# A nanobody against an alphaproteobacterial phosphatase-domain protein

The target is an Alphaproteobacteria protein annotated as containing a tyrosine-specific protein phosphatase domain. The binding site is a largely helical surface that mixes nonpolar and charged side chains.

Target sequence: MTTLWERVLKLDAVHNFRDYGGWRAADGARVATGRLFRSAHHAHATEGDVERIGRLGILTVTDLRHPEEQREEPSAWIGKLAFGVIEEPEEDQGVKGEAPHIAAFRNSDFSPQSMRAFMITHYGEMPYDPRHVAMFRRYFDALASQDGGILIHCAAGKDRTGILAALTHHVLGVHSDDALEDYLLSNEAGNIAKRLPRLRRNMEKRYNRVIAEEAMHALLTVEEAYIARCWAALGEKSGSVDAYLTDMLGVDEGKRRLIREKLLS

Starting nanobody: QVQLQESGGGLVQAGGSLRLSCAASGNISSINYMGWYRQAPGKEREFVAGIYDDITFYADSVKGRFTISRDNAKNTVYLQMNSLKPEDTAVYYCAAFDLLKLKLYWGQGTQVTVSS

Residues are numbered sequentially along each chain, without an antibody numbering scheme. All structures and outcomes here are computed, so every change in binding is a prediction and not a measurement. Each round replaces nanobody residues in the current lead, the best design so far, and is judged against it.

## Charged contacts beside CDR1 and CDR2

Round 1 makes the replacement Asn32Lys in CDR1, where the asparagine only grazes the target's Glu224. The modelled interface improves, and the variant becomes the current lead. Lys32 forms a salt bridge with Glu224, probably helped by its length and positive charge. In CDR3, the Leu100 backbone also gains a hydrogen bond to target Ser176, and Leu102 now meets target Val241.

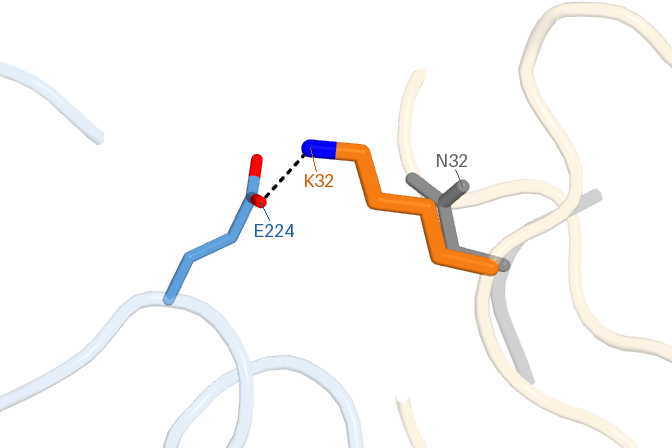
Asn32Lys beside Glu224, with the old side chain in gray, the new one in orange and the target in blue. Dashes in these pictures mark polar contacts in a single prediction; the text goes by what most predictions agree on, which may be fewer bonds.

Round 2 tries Asp54Gln in CDR2, where the aspartate makes a salt bridge with target Arg116. The modelled interface deteriorates. Gln54 holds no lasting contact with the target, suggesting that a neutral amide is a poor substitute for the charge pair.

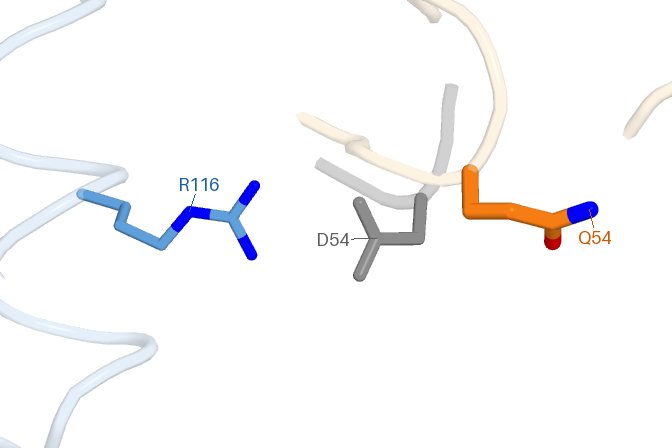
Asp54Gln near target Arg116.

## CDR3 along the Trp231 helix

Round 3 pairs Phe97Glu with Leu102Ile. Phe97 rests on target Trp231 and Ala232, and Leu102 on Trp231 and Val241. The modelled interface deteriorates sharply, and no reliable binding pose emerges. Burying a carboxylate on this nonpolar patch is probably costly, but isoleucine's different branching could also matter, and the effects cannot be separated.

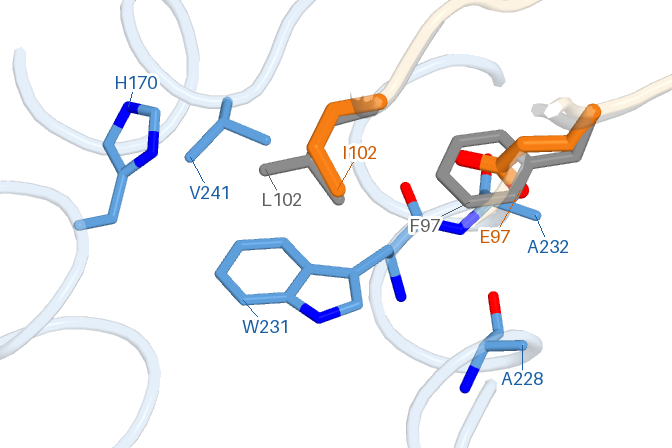
Phe97Glu and Leu102Ile laid onto the earlier pose, with target His170, Ala228, Trp231, Ala232 and Val241.

Round 4 changes Leu102 alone, with Leu102Asn at the same Trp231 and Val241 contact. The result is a large deterioration of the modelled interface. Asn102 hydrogen-bonds to target His170 but gives up the leucine's packing, and the polar bond apparently cannot repay that loss.

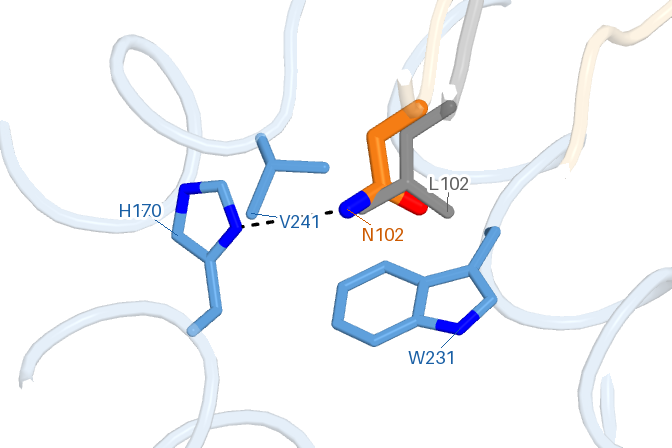
Leu102Asn among target His170, Trp231 and Val241.

In round 5, Leu104Asp replaces a leucine lying against target Gly235 and Glu236. The modelled interface deteriorates badly, leaving the nanobody's placement uncertain. Aspartate likely removes nonpolar cover from the helix while bringing a negative charge close to Glu236.

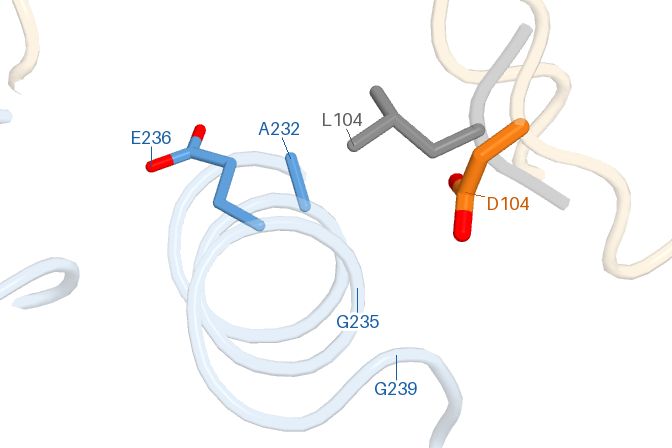
Leu104Asp laid onto the earlier pose, with target Ala232, Gly235, Glu236 and Gly239.

## The CDR2 turn and the Val241 patch

Round 6 makes Asp53Gly at a CDR2 position with no persistent target contact. Here the modelled interface improves, and Gly53 joins Lys32 in the current lead. The glycine makes no steady contact either, so contacts do not explain the gain. It may let the turn adopt a more comfortable backbone shape.

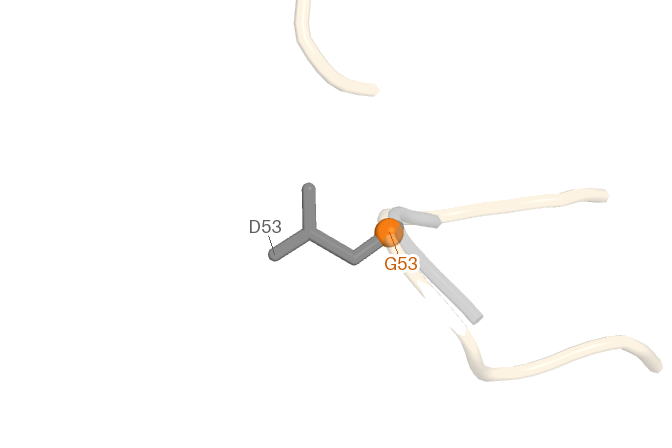
Asp53Gly, with no target residue near enough to draw.

Round 7 returns to the salt bridge between Asp54 and target Arg116, this time with Asp54Glu. The modelled interface deteriorates. Glu54 keeps the charge yet fails to hold the arginine. Glutamine and glutamate are both one carbon longer than aspartate, so reach probably matters here, and charge alone is not enough.

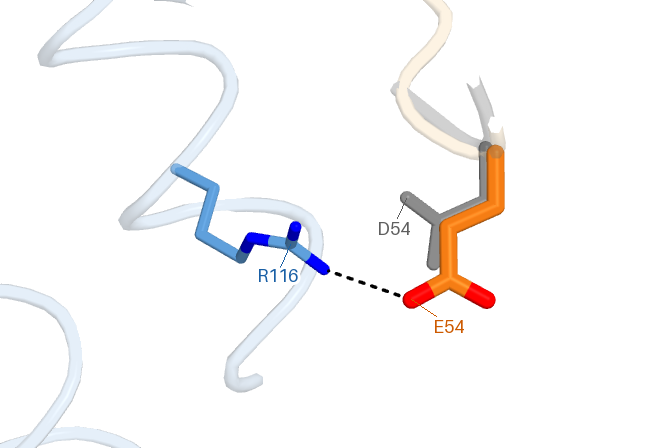
Asp54Glu near target Arg116.

Round 8 tests Leu102Phe, again at the leucine touching target Trp231 and Val241. A steep deterioration of the modelled interface follows. Phe102 keeps both partners and adds target Ser176, so lost contacts are not the explanation. Together with the asparagine result, this suggests that the spot needs leucine's size and shape as well as its nonpolar character.

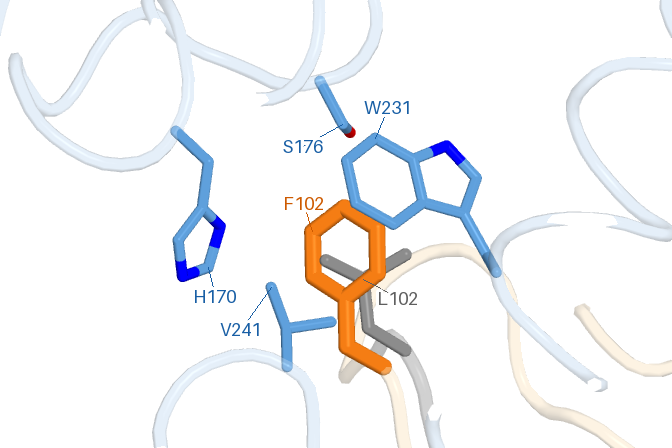
Leu102Phe among target His170, Ser176, Trp231 and Val241.

## The surface from Ala228 to Ile120

Round 9 combines Tyr52Arg and Leu99Ile. Tyr52 hydrogen-bonds to target Glu224 and lies across Glu224, Ala225 and Ala228, while Leu99 touches Glu224 and Ala228. The modelled interface deteriorates severely, with no dependable pose. Arginine may cover the alanines less well than a flat ring, or isoleucine may fit poorly, but neither is tested alone.

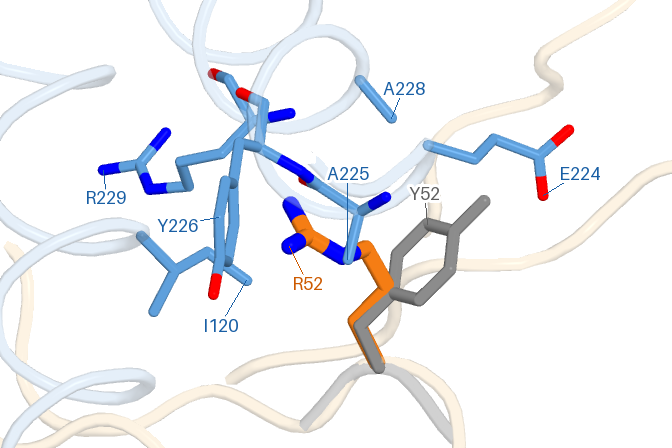
Tyr52Arg laid onto the earlier pose, with target Ile120, Glu224, Ala225, Tyr226, Ala228 and Arg229.

Round 10 brings together Phe97Glu and Leu99Asp. The original residues cover target Trp231 and Ala232, and Glu224 and Ala228, respectively. The modelled interface deteriorates greatly, and the complex cannot be placed with confidence. The pair puts negative charge on a mostly nonpolar face beside Glu224, a plausible cause, though each replacement's share is unknown.

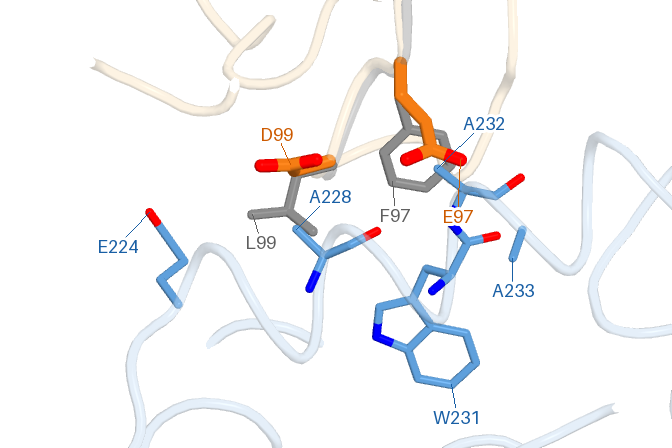
Phe97Glu and Leu99Asp laid onto the earlier pose, with target Glu224, Ala228, Trp231, Ala232 and Ala233.

Round 11 introduces Ile55Tyr in CDR2, where isoleucine sits against target Arg116 and Ile120. The modelled interface deteriorates by a wide margin. Tyr55 keeps that packing, extends it to target Glu223 and Ala225, and hydrogen-bonds to Arg116 and Glu223. However, the neighbouring Asp54 loses its salt bridge, so the larger ring may disturb a pairing worth more than the new contacts.

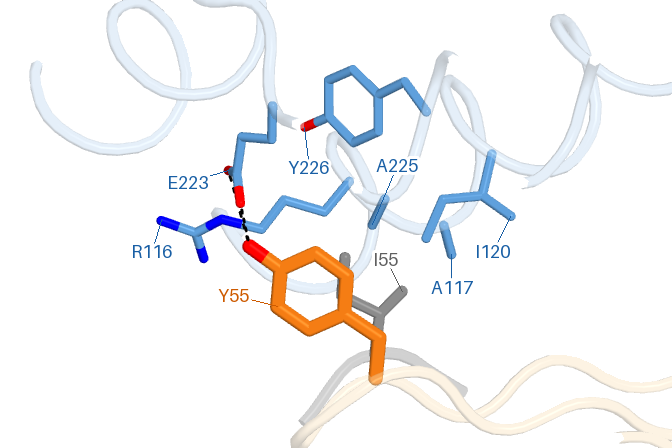
Ile55Tyr among target Arg116, Ala117, Ile120, Glu223, Ala225 and Tyr226.

## Around Arg229, Ala232 and Trp231

Round 12 makes Tyr33Phe in CDR1, where the ring leans on target Arg229 and Ala232. The modelled interface holds about level, and the current lead stays. Phe33 keeps the same packing, so the hydroxyl seems dispensable, although framework Tyr37 loses its hydrogen bond to target Glu236.

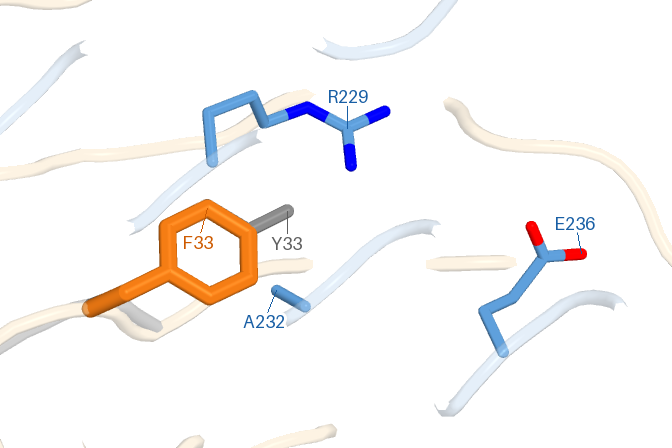
Tyr33Phe beside target Arg229, Ala232 and Glu236.

Round 13 pairs Tyr33Glu, at that same Arg229 and Ala232 contact, with Phe97Leu, at the ring on Trp231 and Ala232. The modelled interface improves, and both replacements enter the current lead. Glu33 lies against Arg229 and forms a salt bridge with it, while Leu97 keeps the ring's partners and adds target Ala228. Charge pairing and a closer nonpolar fit may each contribute, but neither is isolated.

Other contacts shift too. Leu102 gains target Ser176 and loses Val241, and Leu104 gains Ala232. The Lys32 salt bridge to Glu224 and the Tyr37 hydrogen bond to Glu236 both disappear.

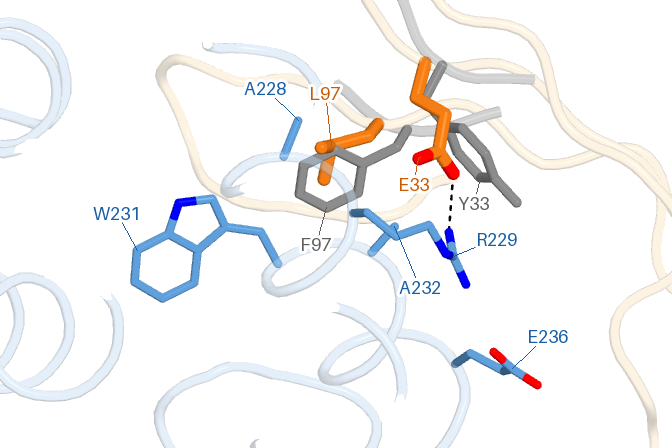
Tyr33Glu and Phe97Leu with target Ala228, Arg229, Trp231, Ala232 and Glu236.

Round 14 combines Asp54Gln with Leu99Met. Asp54 pairs with target Arg116, while Leu99 touches Glu224 and Ala228 and hydrogen-bonds to Ser176 through its backbone. The modelled interface is essentially unchanged, so neither replacement is kept. Gln54 again loses the salt bridge, whereas Met99 retains leucine's contacts and also reaches Trp231. Since Asp54Gln alone hurts an earlier lead, methionine may be offsetting a loss, but it is never tested by itself.

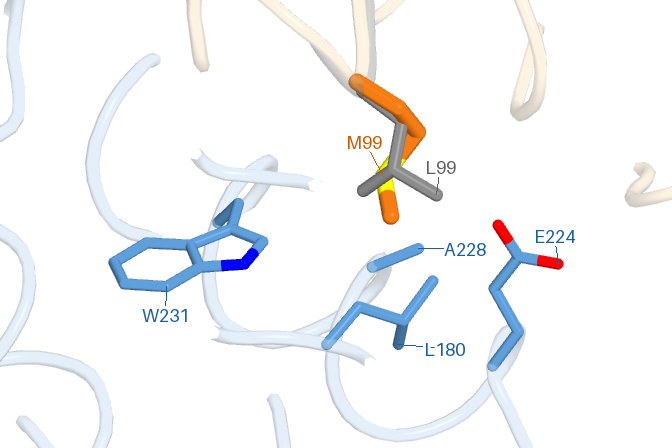
Leu99Met among target Leu180, Glu224, Ala228 and Trp231.

## The resulting complex

The best design overall comes from round 13 and carries Asn32Lys, Tyr33Glu, Asp53Gly and Phe97Leu. Its modelled interface is greatly improved over the start and is predicted with confidence.

Final nanobody: QVQLQESGGGLVQAGGSLRLSCAASGNISSIKEMGWYRQAPGKEREFVAGIYGDITFYADSVKGRFTISRDNAKNTVYLQMNSLKPEDTAVYYCAALDLLKLKLYWGQGTQVTVSS

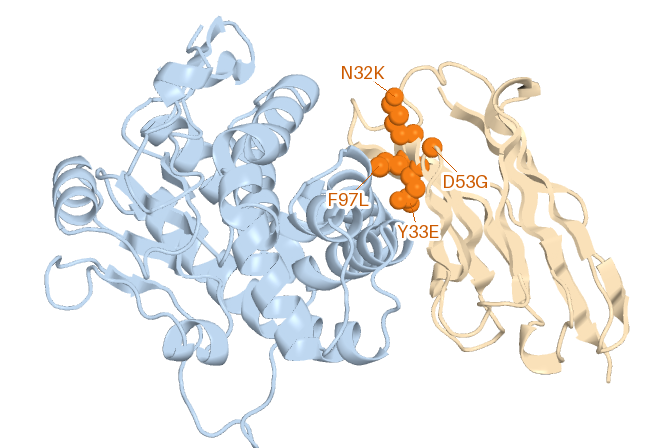
The whole final complex, with the target in pale blue, the nanobody in pale orange and the side chains that differ from the start as orange spheres.

## What this target wants

The predictions favor nonpolar CDR3 side chains along target Ala228, Trp231, Ala232 and Gly235, supplied by leucines at nanobody positions 97, 99, 102 and 104. The backbone at 99 and 100 hydrogen-bonds to target Ser176. In CDR2, Tyr52 covers target Glu224 and Ala225, while Ile55 and Phe57 rest on Ile120. Framework Tyr37, Phe47 and Trp106 add contacts around target Arg229 and Glu236.

Charged groups are favored where they meet an opposite charge at the right distance: Asp54 with target Arg116, and Glu33, alongside Leu97, with Arg229. Glycine is preferred to aspartate at 53. Lysine helps at 32, although its salt bridge does not persist.

The predictions argue against acidic residues on the CDR3 contact face, asparagine or phenylalanine at 102, tyrosine at 55, and glutamate or glutamine as a lone change at 54. Extra contacts do not reliably improve the modelled interface, especially when they come at the cost of existing packing or a well-placed salt bridge.